The target, a putative bacterial 3-methyladenine DNA glycosylase (possibly just one domain of it): MQTARLTRDFFDRDTVVVARDLLGRILVRRFPDGTVARLRIVETEAYTPDGDTANHASRGPTPRTAPMFGPPGHAYVYMIYGKYHCFNIVTEGVGQGAAVLIRAAEPLEGVEILERHRPVRRRYDLTNGPGKLCIALNIDRSFTGHDCITSRHLWFEEGAPIPDDHVARTPRIGIDYAAEHDRLALKRMFIKSNPWVSK

The starting design, an 82-residue minibinder: MMSAKEQIKKLAKEAMKLAKKLEKKFAKKKNKKKFKKMASYFFFNAAWFLEDLKYIKEEENKESAIKYLKSNLKRLEKLLKK

Here is the predicted structure of the unmutated complex.
Amino acid sequence: MQTARLTRDFFDRDTVVVARDLLGRILVRRFPDGTVARLRIVETEAYTPDGDTANHASRGPTPRTAPMFGPPGHAYVYMIYGKYHCFNIVTEGVGQGAAVLIRAAEPLEGVEILERHRPVRRRYDLTNGPGKLCIALNIDRSFTGHDCITSRHLWFEEGAPIPDDHVARTPRIGIDYAAEHDRLALKRMFIKSNPWVSK
Amino acid sequence: MMSAKEQIKKLAKEAMKLAKKLEKKFAKKKNKKKFKKMASYFFFNAAWFLEDLKYIKEEENKESAIKYLKSNLKRLEKLLKK
């Protein structure tokens, strides 16, 4: 039995709200051979349009950031350190430059496929980080612009809601270049005590 | 019949061209800052697909890119009619 897809209206909301509400929702990947992986999202980060110096899009569209200014519900995937991809989903209205980074997820279905893409000794190491997640799901920057509302290859589904007292909020990771107030802003959300949260 | 890769290239180059026309059309208008930002989005987003063309592995991502670029071209054409 499949659950309902998240709609464009889900993503066309305040980015911090979307980042929180994505916890517990299901990320679904259908591979070219027709096999499917389903993962519960356990850790997200919000990159907001309101002068957020941690968000590279805060200064407007650039060659690197332009996809963030597109319609909500579209993928934005960039590469860091020359080899790791980060999967983001665009939020808010066209022209805002906002997105949620999917940092970690718990595999629910298709674990063998993920292990083939990313052999690991410990199962938690499959998808407990944004780069690891993209390797396991075979997601690279060519997914940028992908409409995750209508896609048959990468989309989001409803999942069990996560009660507020099970959600942790902390500063975001890897944003040393940002101004202090943005470095300290509590825009990283994760499910407390979940072993799939990044380390 | 044009390959998906050739379609992406053609669409992206056209979007870049229309984005430059959009910026030029509004360069002497009160709202030029808004349209410069929009033109930058259209131009750099199209350029993204040109740069990534050699890295697109899955046929479905080629289809997704074509759909996205066609949508952006429709939006550009509408804006240029204003």

The site ran from the target's Pro61 to Pro71 stretch across to its Arg141 to His146 stretch. On the binder's second helix, Lys37, Ser40, Tyr41 and Phe44 lay along the first stretch, while Trp48 and Asp52 reached the target's Arg141. The following loop and the third helix covered the target's Ser142 to His146 and their neighbors, including His74 and His153.

Nothing here was measured: the structures were computed, and each change in binding reflects how a structure prediction model rated that variant's interface. Each design was built from the best one so far, the incumbent, and compared with it.

The first design combined S40G, F49L and I56L, and predicted binding was greatly reduced. In the starting binder, Ser40 rested against the target's Pro61, Phe49 grazed Thr144 and Gly145, and Ile56 sat on Ser142. The variant could not be placed on the target with confidence, so there were no new contacts to read. Glycine tends to loosen a helix, and the leucines changed the shape of two nonpolar side chains, but the blame could not be divided.

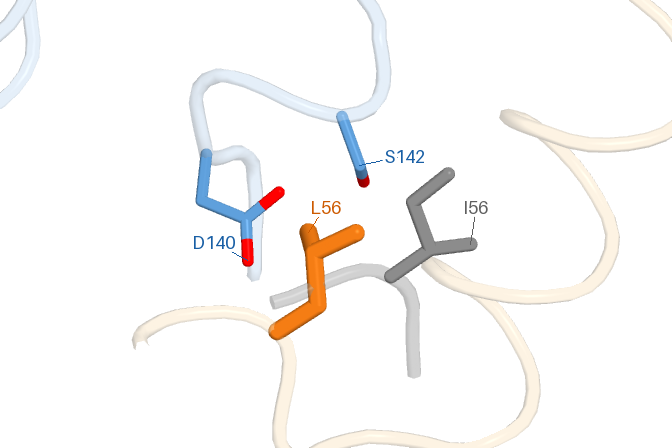
The binder's I56L swap near target Asp140 and Ser142, with the old side chain in gray, the new one in orange and target residues in blue. Throughout, dashed lines are the polar contacts of just the one model drawn; the text goes by what most predictions agree on, which may be fewer bonds.

S40R, E58D and E60D together also reduced predicted binding sharply, leaving no reliable pose. The binder's Glu58 had formed a salt bridge with the target's Arg29 and touched Pro32, while its Glu60 lay against His153. Aspartate keeps the charge but is one carbon shorter, so it may have fallen short of these partners. A bulky arginine might equally have crowded the spot beside the target's Pro61.

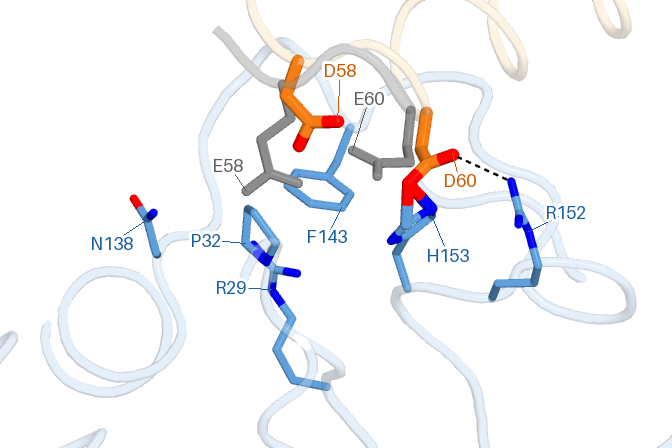
E60D and E58D on the binder, with target residues including Arg29, Pro32 and His153.

With K37R alone, predicted binding improved greatly, and this design became the incumbent. On the binder's second helix, Lys37 had touched the target's Pro61 and Phe69 and hydrogen-bonded to the backbone of Gly95. Arg37 kept only the Pro61 contact, so the contacts did not explain the gain. Arginine does offer the same charge on a broader, flatter group with more hydrogen bond donors, which might suit a proline ring with backbone carbonyls nearby.

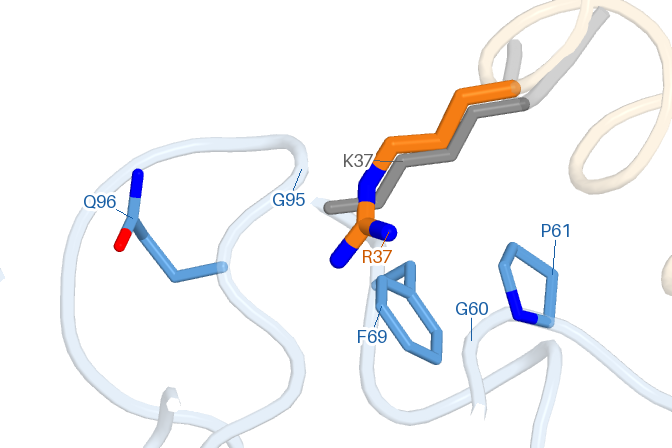
The binder's K37R swap beside target Pro61, Phe69, Gly95 and Gln96.

Next came N31D, W48Y and S64A, which reduced predicted binding by a wide margin. The binder's Asn31 was a loop residue with no lasting target contact, and its Ser64 leaned on the target's His146. Trp48 had the broadest footprint, spanning the target's Arg64, Pro67, Tyr76, Arg141 and Thr144. That made the smaller ring a natural suspect, though with three swaps and no trustworthy complex, this design could not establish it.

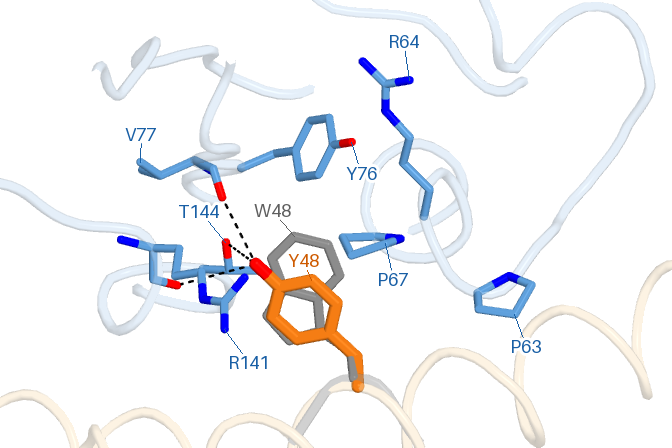
W48Y on the binder, surrounded by target residues including Arg64, Pro67, Tyr76, Arg141 and Thr144.

The single swap Y41R brought a large reduction in predicted binding. The binder's Tyr41 had lain across the target's Pro61, Ala66, Phe69 and Gly70, a mostly nonpolar surface well suited to an aromatic ring. With arginine, the binder adopted a different pose, in which Arg41 touched the target's Gly174 and formed a salt bridge with Asp176. The likely reading was that a flexible, charged side chain could not hold the original patch, and a salt bridge elsewhere was poor compensation.

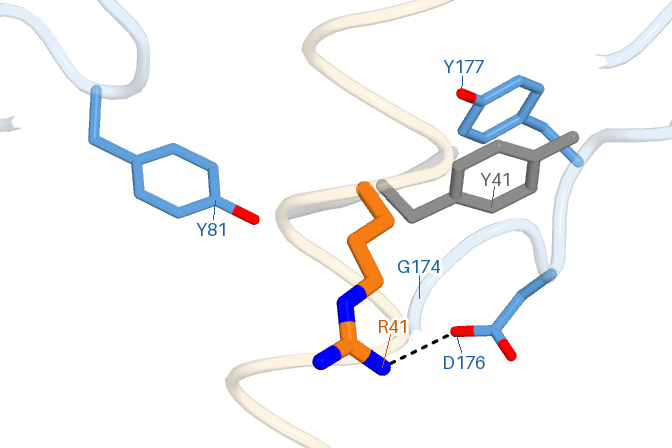
Y41R near target Tyr81, Gly174, Asp176 and Tyr177, with the old binder laid onto the new pose.

Predicted binding was heavily reduced by N45L, E58D and E60K, and no dependable pose emerged. The binder's Asn45 had only brushed the target's Ala66 and Pro67, where a branched leucine may not have fitted. The other swaps shortened the acid paired with the target's Arg29 and reversed the charge beside His153. Both designs containing E58D had now fared poorly, but each had also changed the binder's Glu60 and another position, so the cause stayed open.

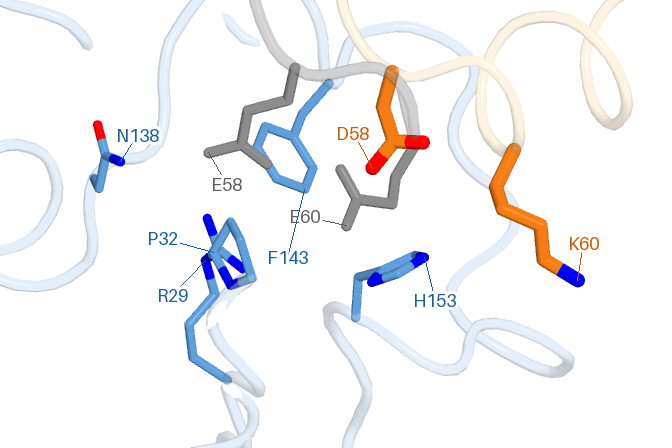
The binder's E60K and E58D swaps, shown with target Arg29, Pro32, Asn138, Phe143 and His153.

W48Y on its own greatly reduced predicted binding. The binder's Tyr48 still touched the target's Pro67 and Thr144, and it added hydrogen bonds to Thr144 and the backbone of Val77. However, it gave up tryptophan's contacts with Arg64, Tyr76 and Arg141. Elsewhere, the binder's Phe44 lost the target's Pro61, Asp52 packed against Arg141, and a hydrogen bond to His146 shifted from Asn61 to Ser64. Apparently the wide indole ring was worth more here than new hydrogen bonds, and this swap could have been enough to explain the earlier result with N31D and S64A.

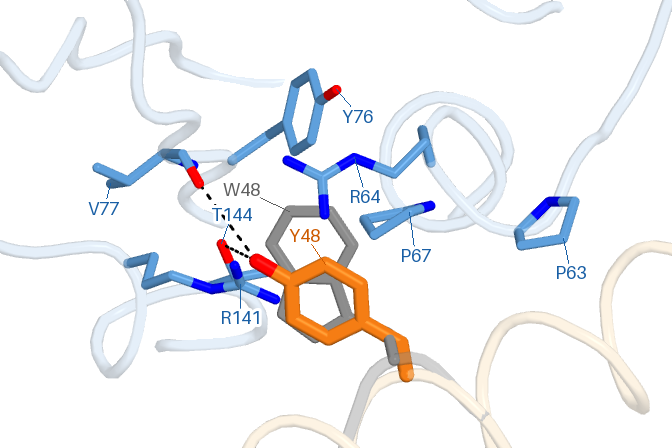
W48Y as a lone swap, with target Arg64, Pro67, Tyr76, Val77, Arg141 and Thr144 among the residues drawn.

Another large reduction in predicted binding followed R75M. On the binder's third helix, Arg75 had made only glancing contact with the target's Pro71 and Val94, and methionine made no consistent contact. The binder's Tyr41 also traded the target's Pro61 for Val94. These small changes hardly accounted for so large an effect. Arginine's charge or reach may have helped to seat this edge of the binder, but that was only a guess.

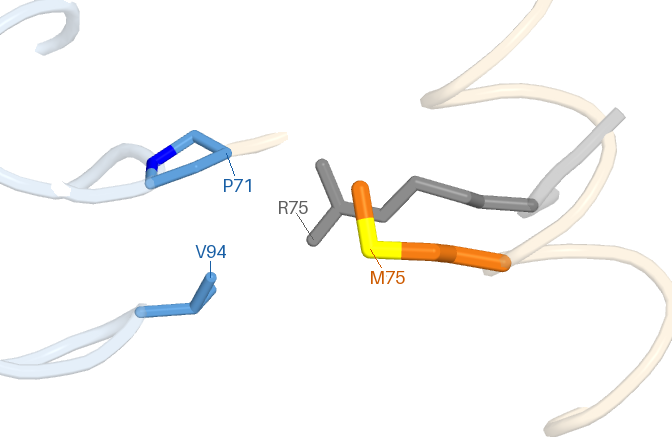
The binder's R75M swap next to target Pro71 and Val94.

The combination of K28N, S40A and E77K improved predicted binding, and all three swaps joined K37R in the new incumbent. Binder positions 28, in a loop, and 77, in the third helix, had no regular target contact before or after. Ala40 rested on the target's Pro61 just as serine had. Alanine favors helices and offers a small nonpolar face to proline, so it was a plausible contributor, but the contacts did not show which swap had helped.

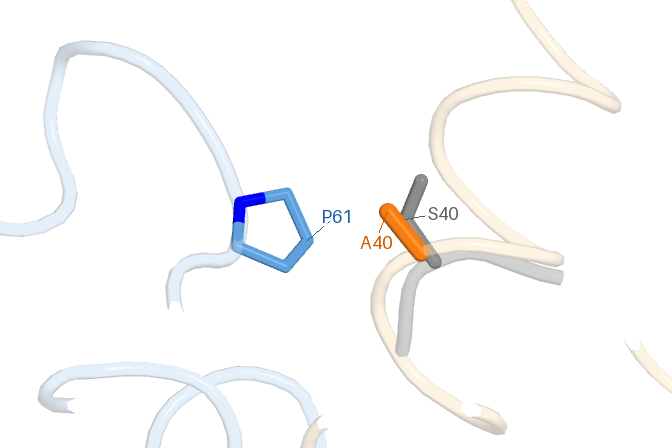
S40A on the binder, facing target Pro61.

When R37K, F44M and D52N were made together, predicted binding was strongly reduced. The restored Lys37 had no stable target contact, where arginine had touched Pro61. Met44 kept the target's Thr62 and Pro63 but lost Pro61, and Asn52 replaced the salt bridge to Arg141 with a hydrogen bond. The binder's Tyr41 also slipped off Pro61 and Ala66, and its Trp48 lost Tyr76. The reversal at 37 agreed with the earlier gain from K37R, although losing an aromatic ring and a charge pair could also have contributed.

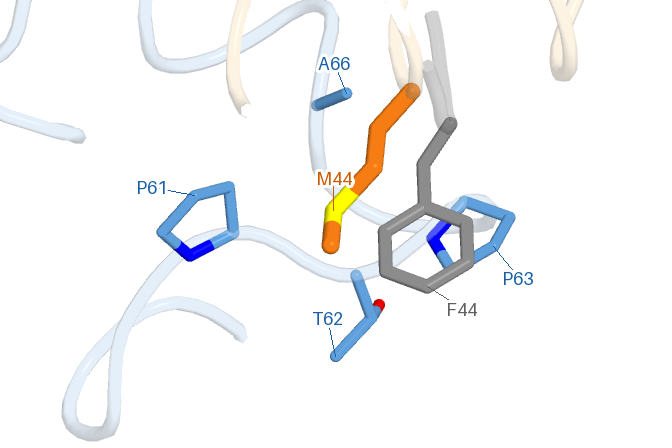
The binder's F44M swap against target Pro61, Thr62, Pro63 and Ala66.

M38L, N45A and S64A improved predicted binding and were carried forward as the next incumbent. The binder's Leu38 reached the target's Val94, a good nonpolar match that methionine had not made. Ala45 just skimmed Ala66. Ala64 stayed against His146, though without serine's hydrogen bonds to the backbone of Gly145 and His146.

Other binder residues adjusted too: Arg37 gained a hydrogen bond to the backbone of the target's Gln96, Tyr41 reached Val94, and Phe49 settled on Thr144, while Glu58 lost its salt bridge to Arg29. Closer nonpolar packing may have outweighed the lost polar contacts, but no single swap could claim the credit.

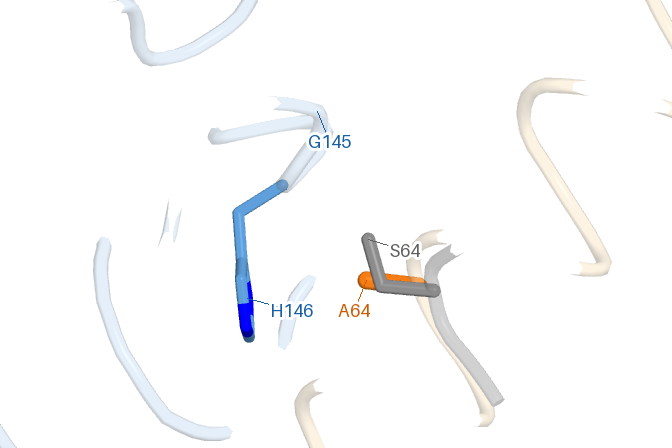
S64A on the binder, beside target Gly145 and His146.

For Y41L, E58R and E63K, predicted binding was severely reduced, and the pose became too uncertain to interpret. The binder's Tyr41 had been covering the target's Pro61, Ala66, Phe69, Gly70 and Val94, probably too wide an area for leucine. Its Glu58 by then made only faint contacts, but arginine there would have put a positive charge near the target's Arg29. Glu63 had not been engaging the target. The result fitted a need for a ring at 41, without isolating it.

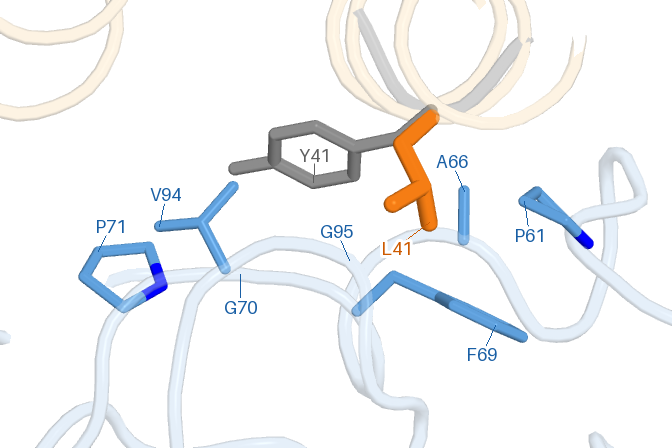
Y41L near target Pro61, Ala66, Phe69, Gly70 and Val94, with the variant laid onto the earlier design's pose.

W48Y, made on the current incumbent, reduced predicted binding, though less steeply than before. Tyrosine kept the target's Pro67 and Thr144 and hydrogen-bonded to the latter, but again lost Arg64, Tyr76 and Arg141. The binder's Tyr41 lost Pro61, and its Asp52 and Ile56 lost Ser142. Its Glu60 gained a salt bridge to Arg29, contact with Phe143 and a hydrogen bond to His153, which did not make up the difference. Seeing the same loss in two backgrounds strengthened the case for tryptophan.

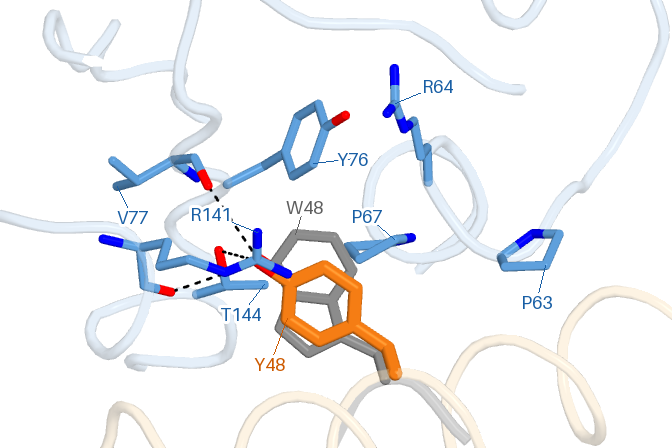
W48Y in the updated binder, with target residues including Arg64, Pro67, Tyr76, Arg141 and Thr144.

E14K left predicted binding essentially unchanged, and the incumbent stayed. Position 14 was on the binder's first helix, where neither glutamate nor lysine engaged the target. That separation probably explained why even a charge reversal was tolerated.

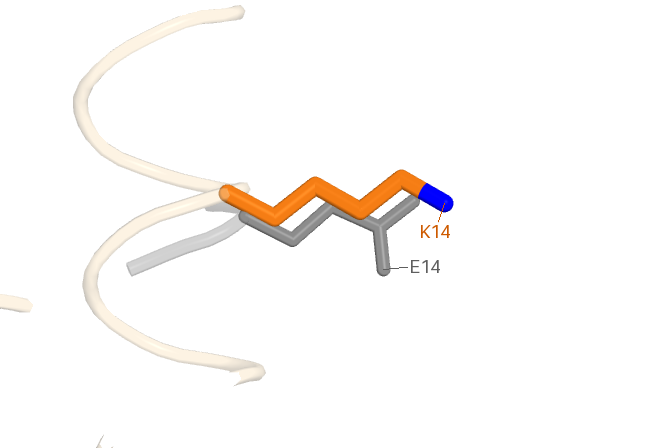
The binder's E14K swap, with no target residue close enough to be drawn.

With A46G, predicted binding was about the same, so this swap was not kept either. Position 46 lay in the binder's second helix but had no persistent target contact as alanine or glycine. The binder's Glu60 picked up the target's Arg29 and Phe143 and a hydrogen bond to His153, while its Arg75 lost Pro71. These shifts at the rim had no clear net effect.

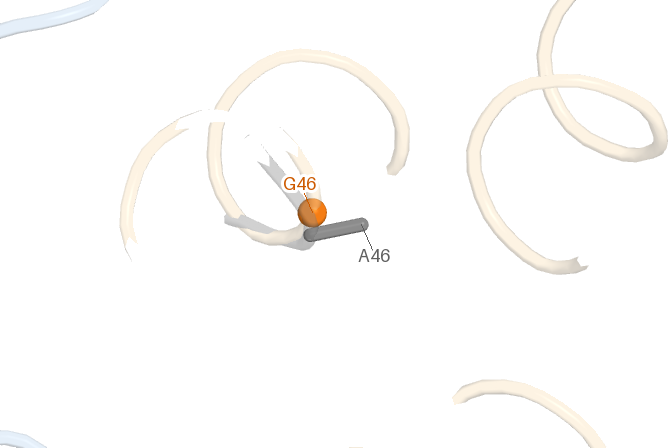
A46G on the binder, with no target residue near enough to show.

The best design overall was the one that added M38L, N45A and S64A to K37R, K28N, S40A and E77K. Its predicted binding was greatly improved over the start, and its interface was modelled with confidence.

Its sequence: MMSAKEQIKKLAKEAMKLAKKLEKKFANKKNKKKFKRLAAYFFFAAAWFLEDLKYIKEEENKEAAIKYLKSNLKRLKKLLKK

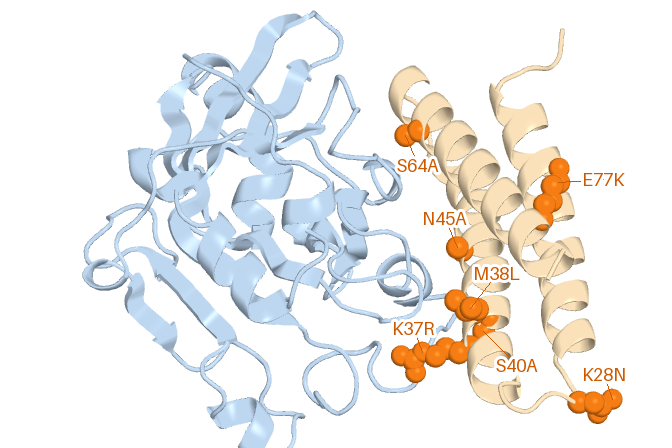
The whole final complex, with the target in pale blue, the binder in pale orange and the side chains that differ from the start as orange spheres.

Taken together, the predictions favored an aromatic face on the binder's second helix. The best evidence was for Trp48, spanning the target's Pro67, Tyr76 and Arg141, and for Tyr41, covering the patch around Ala66 and Phe69. They also favored arginine over lysine at binder position 37, where the final model showed a salt bridge to the target's Asp50 and hydrogen bonds to the backbone of Gly95 and Gln96. Arginine beat methionine at 75, for less obvious reasons.

Support was weaker for residues changed only in groups: the binder's Phe44 on the target's Thr62 and Pro63, an acid at 52 facing Arg141, leucine at 38 against Val94, and small alanines at 40, 45 and 64. The binder's Asn61, Lys67 and Tyr68 held the target's Ser142, Thr150 and His74 respectively, but were never varied.

The predictions argued against shrinking the ring at binder position 48 in exchange for hydrogen bonds, putting arginine at 41, or replacing Arg75 just because it looked peripheral. More tentatively, they discouraged glycine or arginine at 40, and shortening or reversing the acids at 58 and 60.